Researcher: The binder covers a patch of SsrA-binding protein where hydrophobic strand residues lie beside a helix bearing positive charges and a loop that presents a tryptophan.

The target sequence is: MAKGEGHILAQNKKARHDYHIVETVEAGIVLTGTEIKSVRAARIQLKDGFAQIKNGEAWLVNVHIAPFEQGNIWNADPERTRKLLLKKREITHLANELKGSGMTLVPLKVYLKDGFAKVLIGLAKGKHEYDKRETIKRRDQERDIKKQMKHYNAR

The starting design, a 92-residue minibinder, is: DDSDWSDEEKVFKKIVEVIYYLANGGNLPGYLKHKAIIEEFVAKFDRMKELHKKDKKGELSDDEEDEYHRVLLELQNLAGDIQDIFIEIAAQ

Backbone model:
């Protein structure tokens, strides 16, 4: 199964609207047992989430995973920071691309692949900085950006 | 020792602690009924500890990095199943 393919559990529509996606990488997410149950039930929200590279490790921040109803004492904080599983060469590459670039890492979608939860992470450049002061042409720009994002997502 | 563990790894350790409690008289029939999956979890947890140490030292080979990631994801799935078992045992 190709990168980004699997049973879709969540998509980040806000990120695809707000950013140009330069490249993508598929990561594992290290979850607790109760969290994987909530994720399999599609009870995960990627809106306003982002990823960070810190001390050679990748982290998924500000992503909400609902508590599992029967989880009791085993439930984790719904918005805790979670470790991402990427190869060291991927982490190094992303860290280098982020240096001084004004780019960010955003979660684009979460899916099941071979029984494991995966997240597609996008290396992203914001488009709102130049769009905030634009006039009636904003609609045409969004159409063009959506075409570009379709190209990246097809990869 | 485990101060540099992720939240998930700490939860896996708690699961192993409950398993040892059950095996040592807490609920031996419940432990024996689910022995295969419990022992798989403990074995993978022990392997995760070995790989974690190598990772912190920067000593993982490419194959060991792949194994470490796979073991973490396997523990994650097993943890969900074992937490269900704990709920079942507690309901007896």
């Amino acid at each position: 199964m190709a990168k980004g393919e699997g049973h879709i559990l969540a998509q980040n529509k806000k990120a695809r609207h707000d950013y140009h996606i330069v490249e993508t990488v598929e990561a594992g997410i290290v979850l607790t047992g109760t969290e994987i149950k909530s994720v399999r039930a599609a009870r995960i929200q990627l809106k306003d989430g982002f990823a960070q590279i810190k001390n050679g490790e990748a982290w998924l921040v500000n992503v909400h995973i609902a508590p599992f109803e029967q989880g009791n004492i085993w439930n984790a904080d719904p918005e805790r920071t979670r470790k991402l599983l990427l190869k060291k060469r991927e982490i190094t590459h992303l860290a280098n691309e982020l240096k001084g670039s004004g780019m960010t890492l955003v979660p684009l979608k979460v899916y099941l692949k071979d029984g494991f939860a995966k997240v597609l992470i996008g290396l992203a450049k914001g488009k709102h900085e130049y769009d905030k002061r634009e006039t009636i042409k904003r609609r045409d720009q969004e159409r063009d950006i959506k075409k570009q994002m379709k190209h990246y997502n097809a990869r | 020792d485990d101060s540099d563990w992720s939240d998930e790894e700490k939860v896996f350790k708690k699961i192993v602690e409950v398993i040892y409690y059950l095996a040592n008289g807490g609920n031996l029939p419940g432990y024996l009924k689910h022995k295969a999956i419990i022992e798989e979890f403990v074995a993978k947890f022990d392997r995760m500890k070995e790989l974690h140490k190598k990772d912190k030292k920067g000593e993982l080979s490419d194959d060991e990095e792949d194994e470490y990631h796979r073991v973490l994801l396997e523990l994650q799935n097993l943890a969900g199943d074992i937490q269900d078992i704990f709920i079942e045992i507690a309901a007896q």

How do they meet?

Modeller: All structures and binding outcomes here are computed, and none is measured. The binder's third helix runs across target Leu85, Phe116, Ile36 and Lys37, while its first helix reaches target Trp74 and Arg80. Each step is compared with the reference, the best design up to that point.

Researcher: What does Q76T do, in the third helix?

Modeller: It is predicted to be strongly beneficial and becomes the reference. Binder Gln76 lies against target Leu31 and Ile36 and hydrogen-bonds to the backbone of Ile29. Threonine keeps that packing but bonds to the backbone of Leu31. A short, branched side chain probably fits here with less strain and less flexibility to lose.

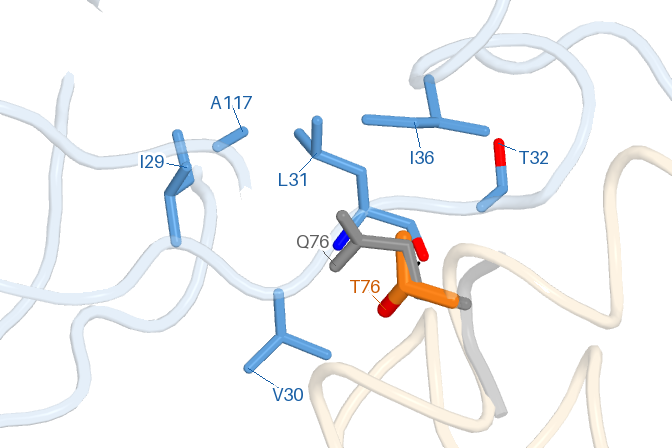
Q76T near target Ile29, Leu31 and Ile36, with the old side chain gray, the new one orange and target residues blue. Each close-up shows one of several predicted models, with close polar atoms joined by dashes; some don't hold up in repeat predictions, and the text doesn't count them.

Researcher: And S6T, in the loop before the first helix?

Modeller: The prediction is neutral, so serine stays. Binder Ser6 only grazes target Lys83, whereas threonine rests against both Lys83 and Trp59. The extra contact brings no evident advantage.

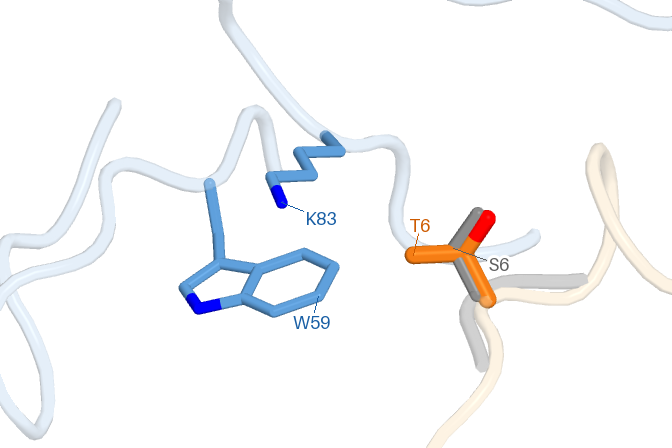
S6T beside target Trp59 and Lys83.

Researcher: How does H69Q/Q83Y fare, with both mutations in the third helix?

Modeller: It matches the reference in silico and is not kept. Binder Gln69 retains histidine's contact with target Leu85 and trades packing against Leu86 for a bond to its backbone. Binder Tyr83 gives up glutamine's bonds to the backbone of target Gly33 and Thr34, bonds to that of Gln70 and Gly71, and packs more widely. Binder Gly80 also loses its bond to target Lys37, so gains and losses may cancel.

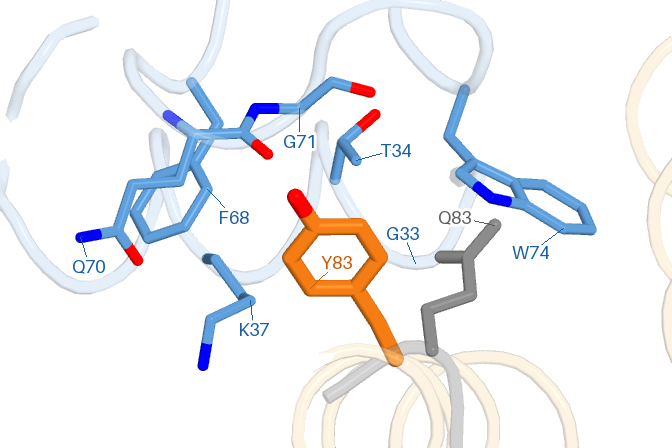
Q83Y among target Thr34, Phe68, Gln70, Gly71 and Trp74.

Researcher: What about E9M/G80A, in the first and third helices?

Modeller: The pair outperforms the reference in silico, and both mutations carry forward. Binder Glu9 forms a salt bridge with target Lys83, while methionine finds no lasting partner. Binder Ala80 replaces glycine's backbone bond to target Lys37 with packing against Gly33 and Lys37. Alanine may fill a small gap and steady the helix, but neither mutation can take the credit alone.

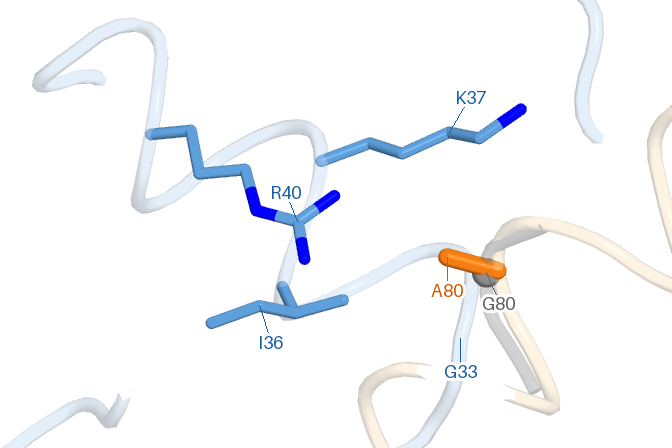
G80A facing target Gly33, Ile36, Lys37 and Arg40.

Researcher: What comes of D7W/Q83D?

Modeller: This step is predicted to be neutral, and the reference stands. In the binder's first helix, Trp7 lies against target Ala76 and Arg80 but lacks aspartate's salt bridge to that arginine. Binder Asp83 still bonds to the backbone of target Thr34, and hydrogen-bonds to Trp74 where glutamine packs against it. Binder Val18 and Phe86 lose touch with that ring, perhaps offsetting the new contacts.

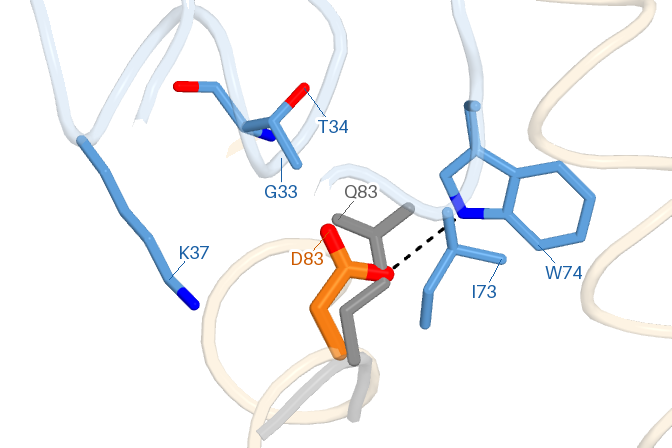
Q83D with target Thr34, Lys37 and Trp74.

Researcher: And I87A, near the end of the third helix?

Modeller: It makes no appreciable difference in silico, so isoleucine remains. Binder Ile87 just brushes target Gln70, and alanine has no persistent contact, which suggests there is little to lose here.

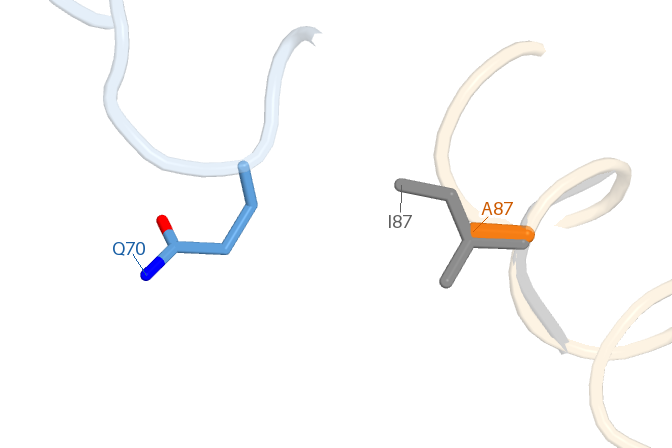
I87A near target Gln70.

Researcher: What happens with A79I, in the same helix?

Modeller: It is predicted to be deleterious and is dropped. Binder Ala79 scarcely reaches target Gly33, while isoleucine presses against Thr32. Some contacts appear elsewhere, but binder Lys14 and Val18 leave target Trp74, and binder Asp7 loses its salt bridge to target Arg80. The added bulk seems to displace the first helix.

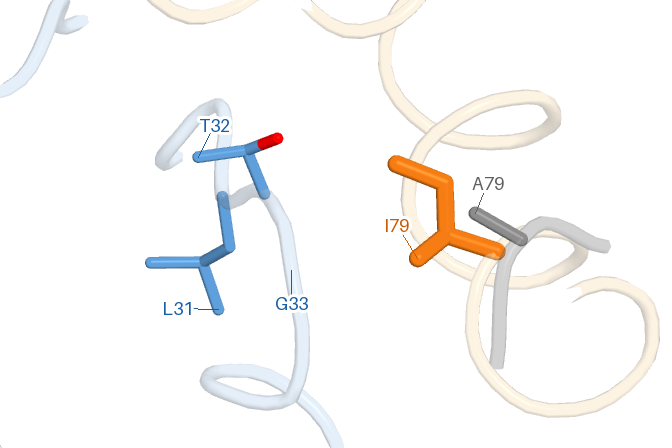
A79I beside target Leu31, Thr32 and Gly33.

Researcher: How about V42I, in the second helix?

Modeller: The modelled effect is neutral, and valine stays. Neither side chain makes sustained contact with the target, and the binder apparently accommodates the extra carbon.

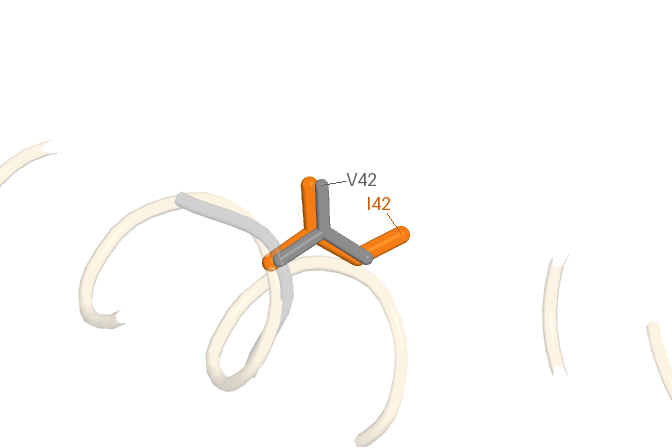
V42I on the binder, with no target residue close enough to draw.

Researcher: What does V11D/A80G give?

Modeller: It ties with the reference in silico and is not adopted. Binder Val11, in the first helix, touches target Thr32 and Trp74; aspartate keeps the former, loses the latter and bonds to the backbone of Gly33. Binder Gly80 exchanges alanine's packing for a backbone bond to target Lys37. The mutations could offset each other, or each could matter little.

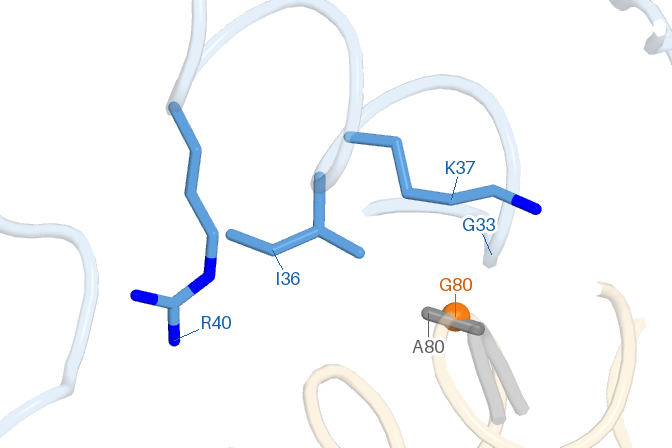
A80G opposite target Gly33, Ile36 and Lys37.

Researcher: And E8D/D84K, in the first and third helices?

Modeller: Together they are predicted to be neutral, leaving the reference unchanged. Binder Asp8 keeps glutamate's contact with target Val30 and salt bridge to Arg80, but no longer reaches Leu31 or the Lys83 backbone. Binder Lys84 forfeits the salt bridge to target Lys37, and binder Asp7 loses its own to target Arg80. These losses do not explain the tie, although exposed salt bridges often contribute little in water.

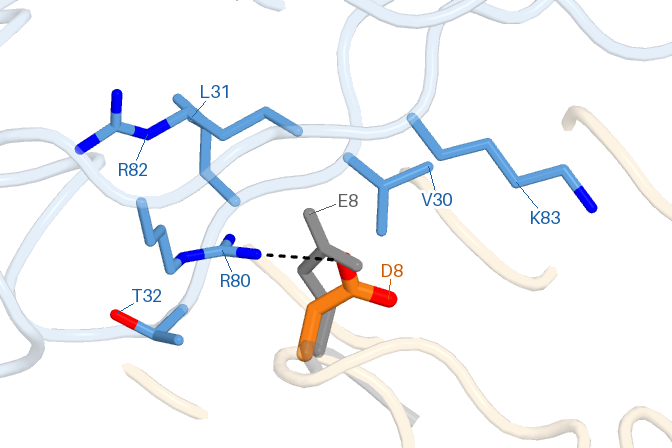
E8D near target Val30, Leu31, Arg80 and Lys83.

Researcher: What is the effect of L73W, in the third helix?

Modeller: It underperforms by a wide margin in silico, so leucine stays. Binder Leu73 sits against target Leu85 and Phe116. Tryptophan keeps Phe116 but leaves Leu85 for Gly28, Ile29 and Ala117. Binder Glu74 meanwhile loses target Phe116, and binder Asn77 its bond to the backbone of target Gly115. The ring is probably too large to let the helix settle against the strands.

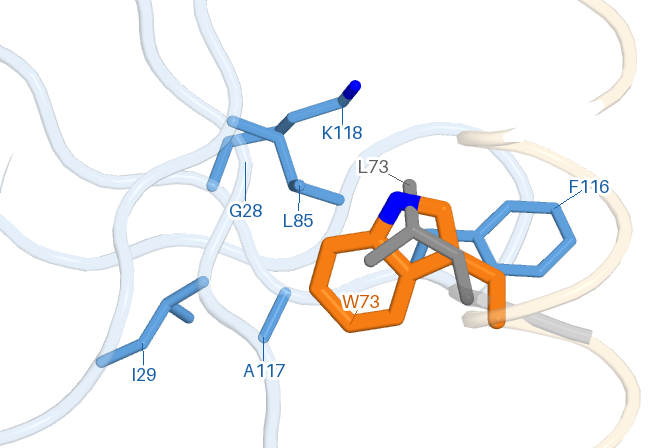
L73W among target Gly28, Ile29, Leu85, Phe116 and Ala117.

Researcher: And next to it, L72W?

Modeller: That mutation is predicted to be deleterious and is set aside. Binder Leu72 and its replacement both lie against target Val30 and Leu85, so the contacts leave the result unexplained. Leucine's shape may simply suit this spot better.

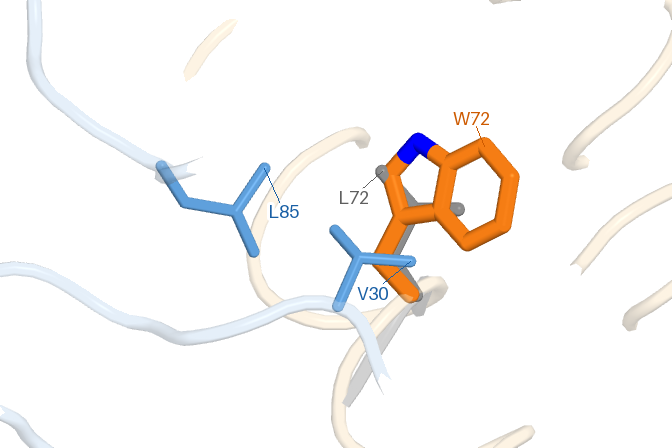
L72W against target Val30 and Leu85.

Researcher: How does A80L compare?

Modeller: It underperforms the reference in silico, and alanine is retained. Binder Leu80 keeps alanine's contacts with target Gly33 and Lys37 and adds Ile36. The two helices approach closely here, so leucine may crowd a space that accepts glycine or alanine.

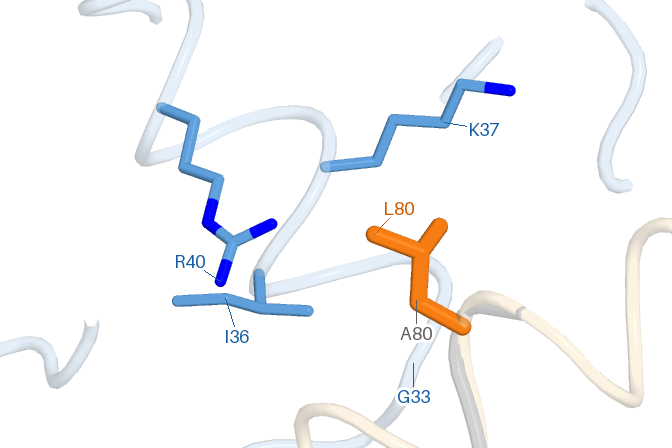
A80L facing target Gly33, Ile36 and Lys37.

Researcher: What about I15M, in the first helix?

Modeller: It is predicted to be beneficial and joins the reference. Either side chain meets target Trp74. Elsewhere, binder Phe12 gains contact with target Val30, and binder Leu73 with target Gly28. Binder Gln83 switches from bonding to packing at target Thr34, and binder Ala80 loses target Gly33. Flexible, unbranched methionine may adapt better to the ring and let the helices resettle.

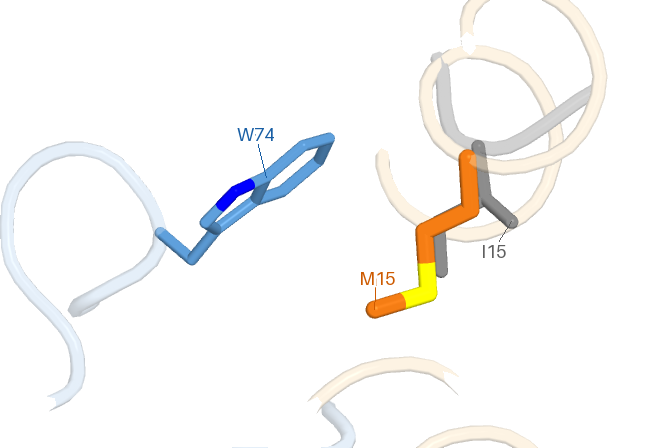
I15M beside target Trp74.

Researcher: What does S6W do?

Modeller: The prediction is strongly deleterious, so serine stays. In this reference, binder Ser6 nestles against target Trp59 and Lys83, whereas tryptophan holds no stable contact. Despite some gains elsewhere, binder Glu8 comes away from target Val30 and Leu31, and binder Asp7 loses its salt bridge to target Arg80. A site that admits serine or threonine probably lacks room for the ring, forcing the loop to move.

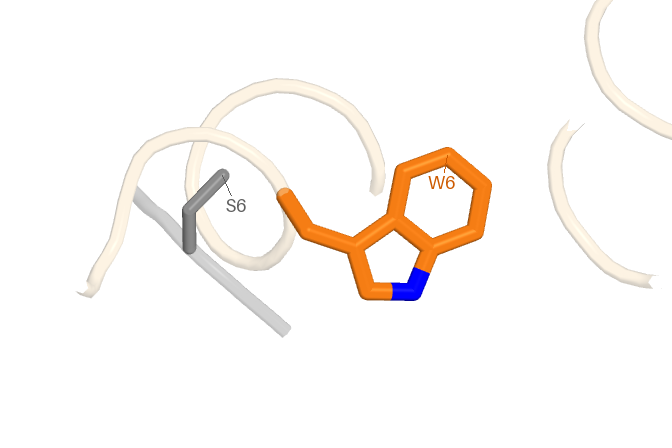
S6W with the old binder laid onto the new pose and no target residue close enough to draw.

Researcher: And D7S?

Modeller: It comes out level in silico, and aspartate stays. Binder Ser7 replaces aspartate's packing and salt bridge at target Arg80 with a hydrogen bond, suggesting that the charge is dispensable here.

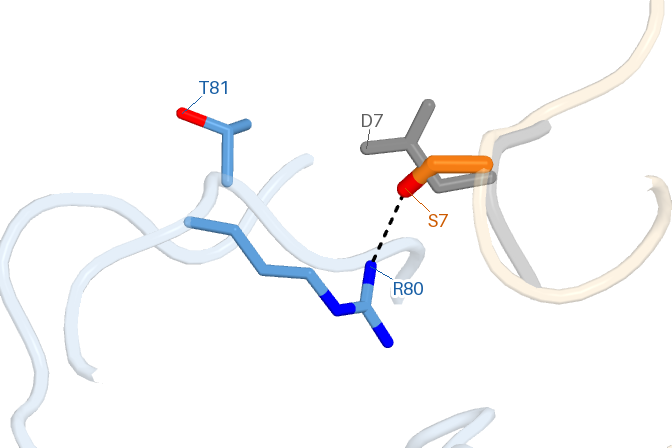
D7S near target Arg80 and Thr81.

Researcher: Which design ranks highest overall?

Modeller: The one carrying E9M/I15M/Q76T/G80A, which far outperforms the start in silico and has a confidently predicted interface.

Its sequence is: DDSDWSDEMKVFKKMVEVIYYLANGGNLPGYLKHKAIIEEFVAKFDRMKELHKKDKKGELSDDEEDEYHRVLLELTNLAADIQDIFIEIAAQ

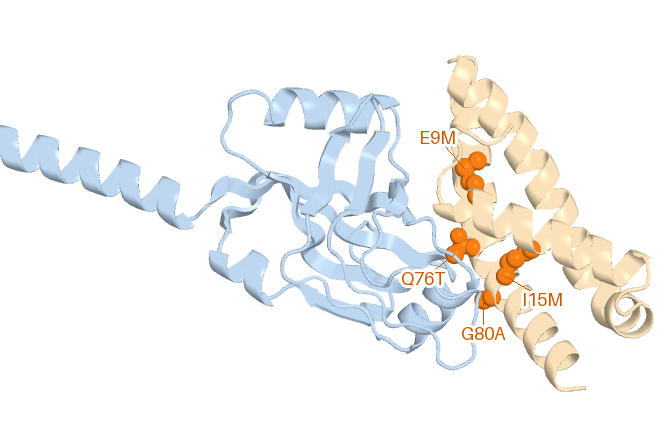
The whole final complex, with the target pale blue, the binder pale orange and side chains that differ from the start as orange spheres.

Researcher: What does this target want from a binder?

Modeller: The predictions favor closely fitting side chains along the binder's third helix. The clearest case is Thr76, which packs against target Leu31 and Ile36 while bonding to the backbone. Binder positions 72 and 73 prefer leucine to tryptophan over target Val30, Leu85 and Phe116. Small residues suit binder positions 79 and 80, though the gain with Ala80 appears only alongside Met9.

On the first helix, the predictions favor Met15, which joins binder Val11, Lys14 and Val18, plus Gln83 and Phe86 from the third helix, around target Trp74. Binder Asp7 and Glu8 pair with target Arg80, and binder Asp84 with target Lys37, but variants lacking some of these salt bridges hold their rank.

The thing to avoid is excess bulk: tryptophan at binder positions 6, 72 or 73, isoleucine at 79 and leucine at 80. On this surface, touching more target residues does not reliably improve predicted binding.